A protein surface rich in leucine, isoleucine and phenylalanine poses a particular chemical problem. Oily side chains gain from being hidden from water, but unlike hydrogen bonds, they do little to specify a partner's orientation. The site considered here, on a polyhydroxyalkanoic acid system family protein from an unclassified Sphingomonas, is mostly helical and largely oily, with some polar and positively charged residues mixed in.

Target sequence: MTEPIRIDLPHQLGTAGARARVDGAMADIERRLPAAKLADRRWAGDTLFVTVEMMGQKLATRADIHDSRVHLEIELPAILALFASRIREKIAKEGPKLLA

Starting nanobody (VHH): EVQLVESGGGLVQPGGSLRLSCAASGFTVRDYPIAWFRQAPGKEREGVSGINAREGAIYYADSVKGRFTISSDNAKNTVYLQMNSLRPEDTAVYYCARLELSLGIFSFTLRATYWGKGTLVTVSS

Structure prediction before any mutation:
Amino acid sequence: MTEPIRIDLPHQLGTAGARARVDGAMADIERRLPAAKLADRRWAGDTLFVTVEMMGQKLATRADIHDSRVHLEIELPAILALFASRIREKIAKEGPKLLA
Amino acid sequence: EVQLVESGGGLVQPGGSLRLSCAASGFTVRDYPIAWFRQAPGKEREGVSGINAREGAIYYADSVKGRFTISSDNAKNTVYLQMNSLRPEDTAVYYCARLELSLGIFSFTLRATYWGKGTLVTVSS
């Protein structure tokens, strides 16, 4: 089993604001990535679980919403795990823009 | 000039072992993921194992996990594939390749941009 990417994204929205922004971002992902599908999307308390399906790959994602940060855990398909640092860097760069 | 040269292939009996080497020049193996692929007669090329030496990330296909071990020697700029408990279905030409991932705004592309010419592994009685 491949170790998931773990990253914290800071924000100043509070828990309710960040949760709303994350919900909006999910809709934007499907619009901007027409080959992508969001499967198994569900909330459990302040945790979002979603699987992003794209090009035959499944990325199981967990987002824990906190007052000043969102904790992400992303399971990468086996060969993409070789690029975990680059994917982490891309998320760290682009993720806060979604929460600004 | 980027080059990858495989060596270590040969004929071996079932249950035997071989160690393949992928010697790189023109780039540092620590800086790029390197993967082994194989192609058996009449089949498509398939991924076998890969390593990102900078981060210690390693991938194995399910069919070889527990039997094959990938490693790197950064001082020799070489990636190795230790193949144990070989089976007739492991017979193939084995290639090493340098992988690249291109990340766009709404896309990603995984490519093997440089390949070696391959080394033949035959597992047969």

All structures and binding outcomes here are predictions, with no experimental measurements behind them. Residues are numbered sequentially along each chain, not by an antibody scheme, and belong to the binder unless marked as the target's.

At the start, the nanobody's CDR1 and CDR2 loops gather around target L82, while CDR3 covers target F83 and its neighbors. Each design is made from the best design so far and compared with it.

## Design 1: L101F/L103E

Both mutations fall in CDR3, where L101 rests against target F83 and I87, and L103 against target R86 and K90. The predicted effect is negative, and the pair is dropped. No reliable binding position emerges. Glutamate might seem to suit those positive charges, but leucine may be more useful against the carbon stems that carry them.

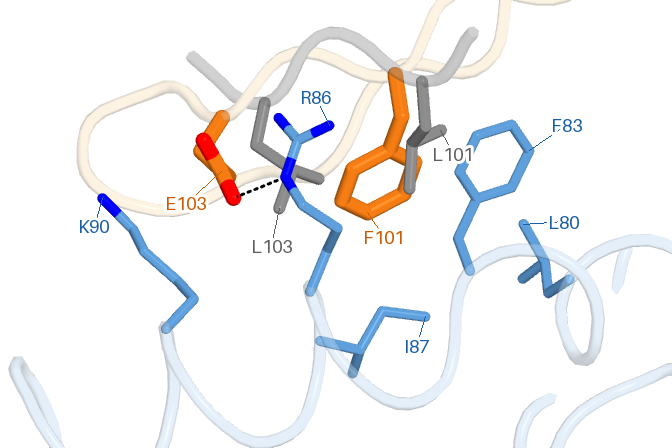
L101F/L103E near target F83, R86, I87 and K90, with old side chains gray, new ones orange and target residues blue. Only one of the repeated predictions is pictured each time, with dashes for its possible hydrogen bonds; the text follows the consensus of the predictions, so the two can differ.

## Design 2: L101G/F106I/S107T

L101 gives up the side chain that meets target F83 and I87. Further along CDR3, F106 grazes target R32 and L33, and S107 grazes that same leucine. This is a poorer predicted binder and is set aside. Its placement is uncertain, but glycine at 101 plausibly leaves a hydrophobic gap.

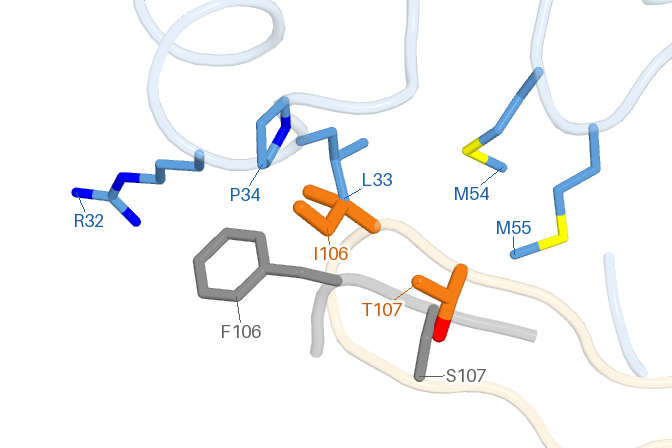
F106I/S107T, overlaid on the earlier pose, near target R32, L33 and M54.

## Design 3: N52L/I58L/Y59N

In CDR2, N52 hydrogen-bonds to the backbone of target L82, I58 brushes that residue, and Y59 covers target A78, I79 and L82. The design is expected to be a weaker binder and is not kept. Its contacts are unresolved, though leucine cannot make asparagine's hydrogen bond, and N59 offers far less surface than a ring.

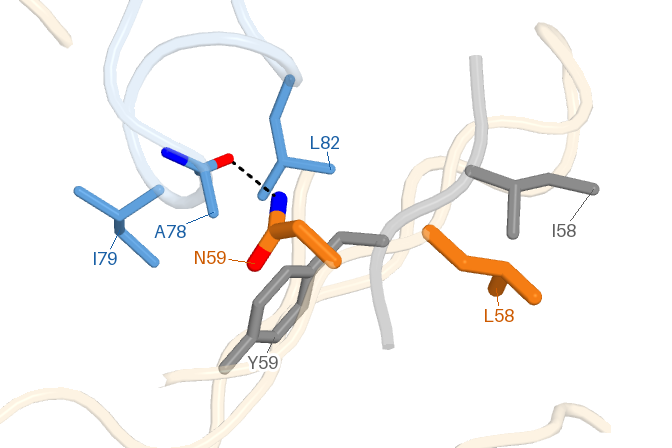
I58L/Y59N beside target A78, I79 and L82.

## Design 4: L101E/F106L

An acid replaces the leucine lying on target F83 and I87, while leucine replaces the ring skimming target R32 and L33. The predicted effect is negative, so neither stays. The model finds no dependable arrangement, perhaps because glutamate is costly to strip of water beside oily residues.

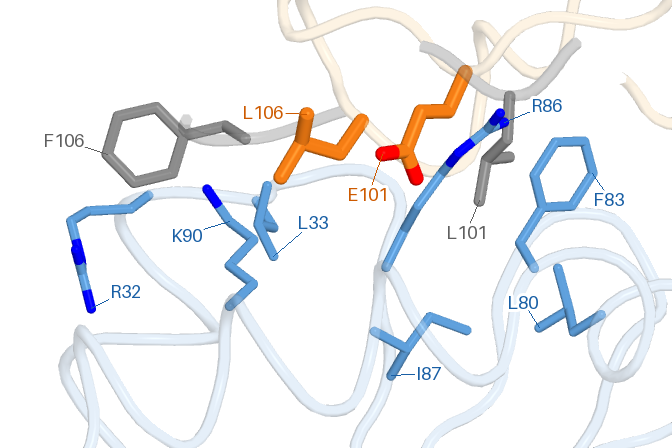
L101E/F106L with target R32, L33, F83 and I87.

## Design 5: N52D/L101K

N52, bonded to the backbone of target L82, becomes acidic, and L101, against target F83 and I87, becomes basic. The result is a poorer predicted binder and is discarded. With no trustworthy complex, chemistry offers only suggestions: aspartate lacks asparagine's hydrogen-bond donor, and lysine brings charge to a nonpolar patch.

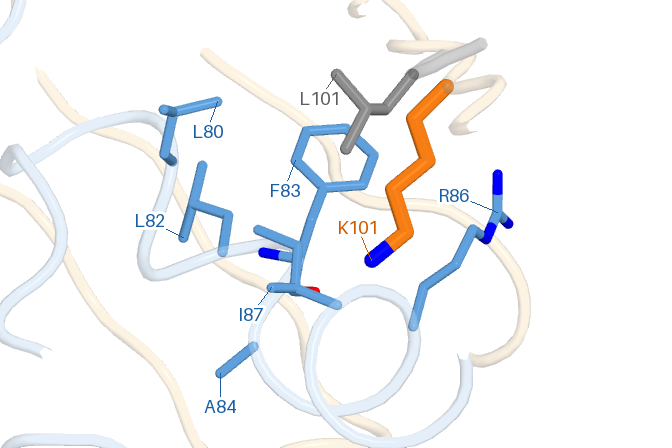
L101K, overlaid on the earlier pose, near target F83, R86 and I87.

## Design 6: P33D/N52Q/E55Q

P33 in CDR1 sits against target L82 and F83, while N52 and E55 in CDR2 hydrogen-bond to target L82 and S85, respectively. Predicted binding weakens, and the starting design stays. The new geometry is unclear. Aspartate may suit the oily surface badly, and glutamine at 52 may overreach its backbone partner.

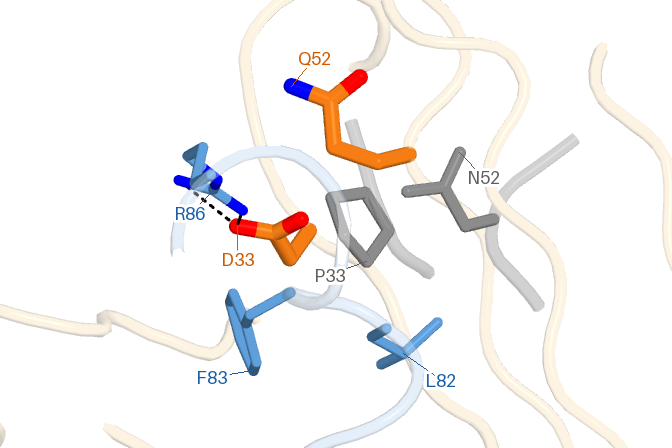
P33D/N52Q beside target L82, F83 and R86.

## Design 7: P33L/Y59I/L99Q

These mutations span the loops: P33 touches target L82 and F83, Y59 touches target A78, I79 and L82, and CDR3's L99 touches target I79 and F83. The design is expected to be a weaker binder and goes no further. It cannot be placed reliably, possibly because so much of the hydrophobic contact changes shape or polarity at once.

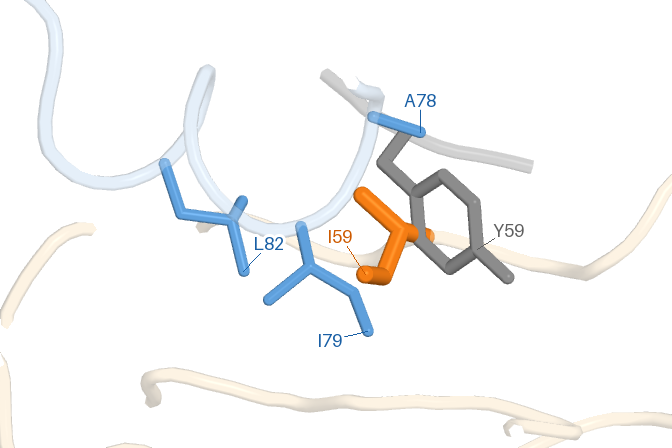
Y59I next to target A78, I79 and L82.

## Design 8: E100M/L101A/F108Y

Within CDR3, E100 only just reaches target F83, L101 leans on target F83 and I87, and F108 lies against target M54 and L80. The predicted effect is negative, and the set is dropped. No clear interface emerges. Alanine may be too small at 101, though its effect cannot be separated from the others.

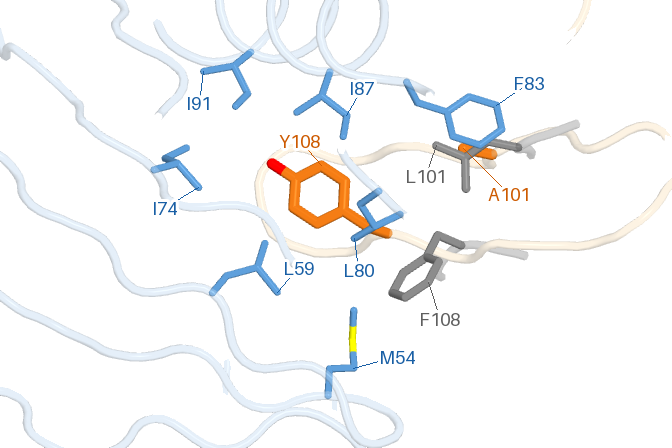
L101A/F108Y with target M54, L80, F83 and I87.

## Design 9: L101F/F108Y

The leucine against target F83 and I87 becomes aromatic, and the ring against target M54 and L80 gains a hydroxyl. Predicted binding is about unchanged, so the starting design remains the best design so far.

F101 keeps leucine's partners, adds target L80 and makes a backbone hydrogen bond with target R86. Y108 adds target M55. Meanwhile P33 loses target L82 and L103 loses target R86, so gains and losses may cancel. Since L101F is tolerated here, L103E looks the likelier problem in design 1.

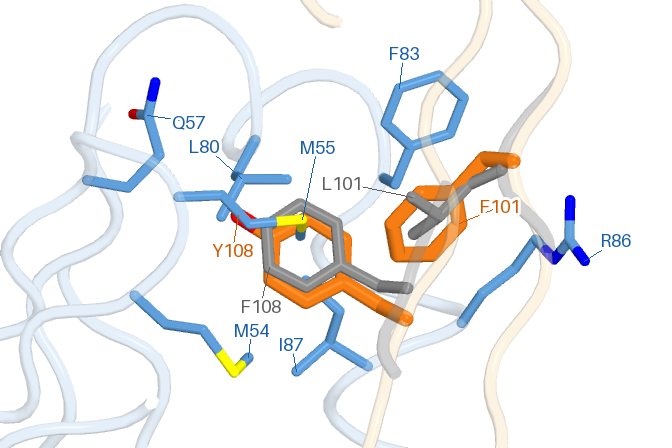
L101F/F108Y among target M54, M55, L80, F83 and R86.

## Design 10: G50N/L99Y/F106L

G50 in CDR2 lies at the fringe of target L82, L99 contacts target I79 and F83, and F106 brushes target R32 and L33. This is a poorer predicted binder and is not retained. Its position is uncertain, but larger residues at 50 and 99 could crowd the target helix.

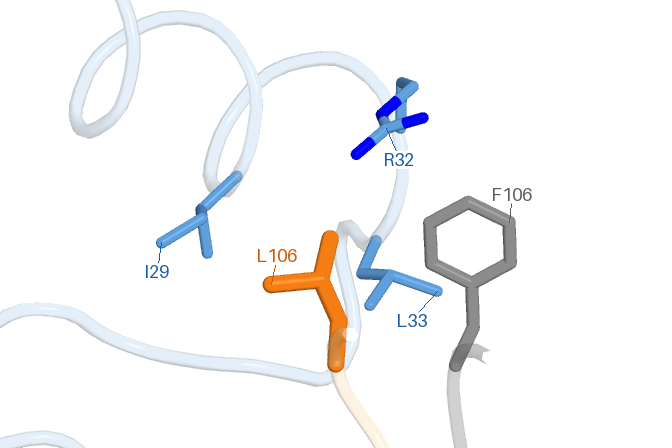
F106L near target I29, R32 and L33.

## Design 11: E55G/F108Y/R111E

E55 hydrogen-bonds to target S85, F108 meets target M54 and L80, and R111 in CDR3 has no lasting target contact. The predicted effect is negative, and nothing carries forward. There is no dependable complex to inspect. Glycine cannot supply the side-chain hydrogen bond, and the charge reversal at 111 might disturb the loop indirectly.

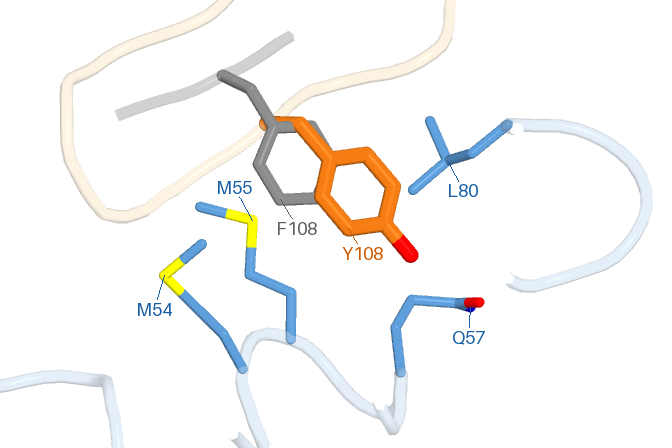
F108Y, overlaid on the earlier pose, near target M54, M55, Q57 and L80.

## Design 12: P33I/N52Y/E55D

P33 and N52, both against target L82, grow bulkier, while E55, the partner of target S85, shortens. The design is expected to be a weaker binder and is set aside. Its contacts remain undefined. Space around target L82 may be tight, and aspartate may fall short of the serine.

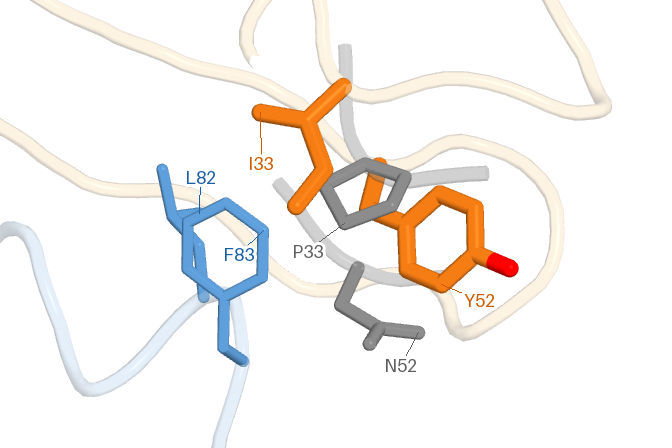
P33I/N52Y beside target L82 and F83.

## Design 13: G50H/L99M

A ring is added at G50, which scarcely meets target L82, and flexible methionine replaces L99 against target I79 and F83. Predicted binding is poorer, so both are dropped. The model does not settle on a placement. As in design 10, position 50 may lack room, but both designs also alter L99.

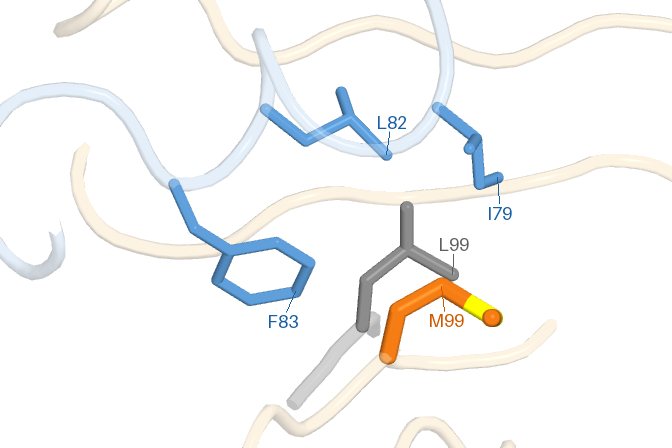
L99M with target I79, L82 and F83.

## Design 14: E55I/Y59L/L103Y

E55 bonds to target S85, Y59 spreads over target A78, I79 and L82, and L103 lies along target R86 and K90. The predicted effect is negative, leaving the starting design in place. The bound arrangement is uncertain, but losing a hydrogen bond at 55 and a broad ring at 59 could both contribute.

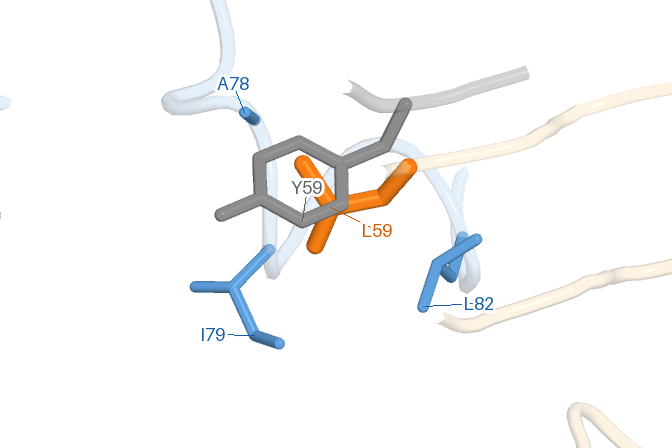
Y59L beside target A78, I79 and L82.

## Design 15: P33T/F106G/F108Y

Threonine replaces the proline against target L82 and F83. F106 loses the ring that grazes target R32 and L33, and F108, against target M54 and L80, becomes tyrosine. This is a far better predicted binder and becomes the best design so far.

The nanobody shifts on the target. T33 keeps proline's contacts and adds a hydrogen bond to the backbone of target L82, which proline cannot donate. G106 lightly meets target L33, A36 and M54, and Y108 rests on target M55, Q57 and L80. Elsewhere, E55 gains target A84 and A57 gains target A81, while L99 loses target I79.

The new hydrogen bond may anchor the helix while glycine lets CDR3 resettle. No single mutation can take the credit, and F108Y has also appeared in unchanged and poorer designs.

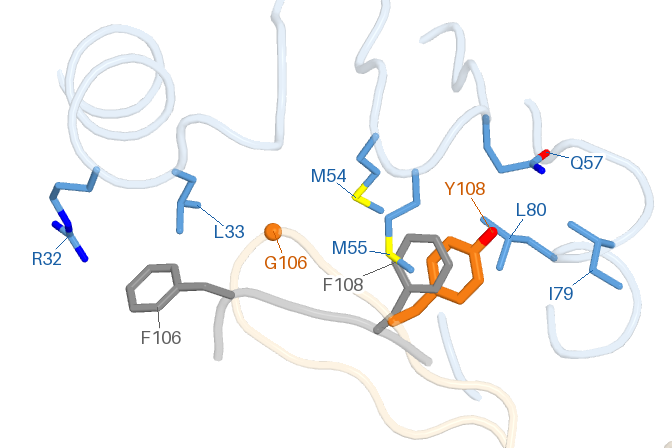
F106G/F108Y near target L33, M54, M55, Q57 and L80.

## Design 16: Y59W/L101I

With P33T/F106G/F108Y in place, tryptophan replaces Y59 over target A78, I79 and L82, and isoleucine replaces L101 against target F83 and I87. The design is expected to be a stronger binder, and both mutations are kept.

W59 has the same partners as tyrosine, while I101 holds target F83 and trades target I87 for R86. The contacts alone do not explain the gain. A larger ring may cover the patch more fully, consistent with the poorer designs carrying asparagine, isoleucine or leucine at 59, but I101 could also contribute.

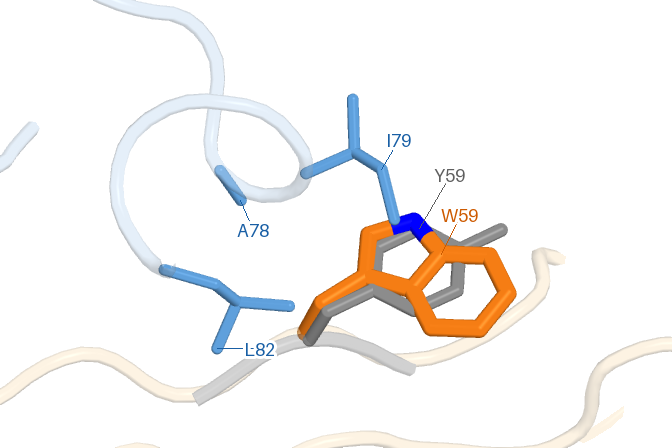
Y59W next to target A78, I79 and L82.

## What this target wants

The best design overall carries P33T/Y59W/L101I/F106G/F108Y. It is a far better predicted binder than the start, although confidence in its modelled interface is only moderate.

Final sequence: EVQLVESGGGLVQPGGSLRLSCAASGFTVRDYTIAWFRQAPGKEREGVSGINAREGAIWYADSVKGRFTISSDNAKNTVYLQMNSLRPEDTAVYYCARLEISLGIGSYTLRATYWGKGTLVTVSS

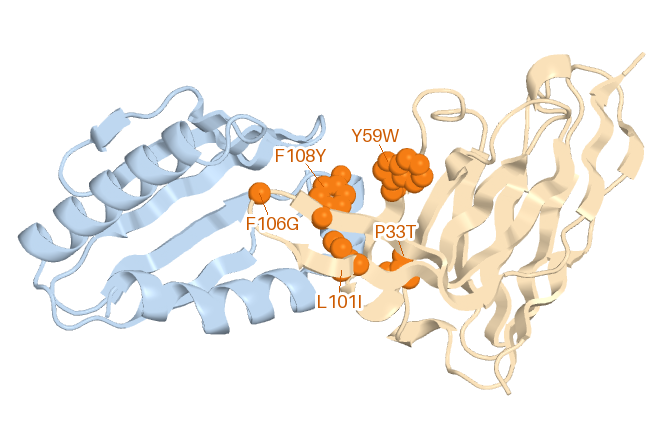
The final complex, with the target pale blue, the binder pale orange and side chains that differ from the start as orange spheres.

The predictions favor a hydrophobic cover over target I79, L82 and F83: a broad aromatic ring at binder position 59, leucines at 99 and 110, and a substantial nonpolar side chain at 101. At the edges, L103 meets target I87 and K90, and Y108 meets target M54, M55, Q57 and L80, accompanied by glycine at 106.

They also favor precisely sized polar groups along that cover. T33 and N52 hydrogen-bond to the backbone of target L82, and E55 bonds to both the backbone and side chain of target S85.

Because mutations always come in groups, the warnings are inferences. The predictions disfavor charged or tiny residues at 101, smaller nonaromatic ones at 59, an acid or a bulky aliphatic group at 33, added bulk at 50, and the replacements tried for N52, E55, L99 and L103. The favored binder keeps the oily helix covered while preserving the hydrogen bonds along it.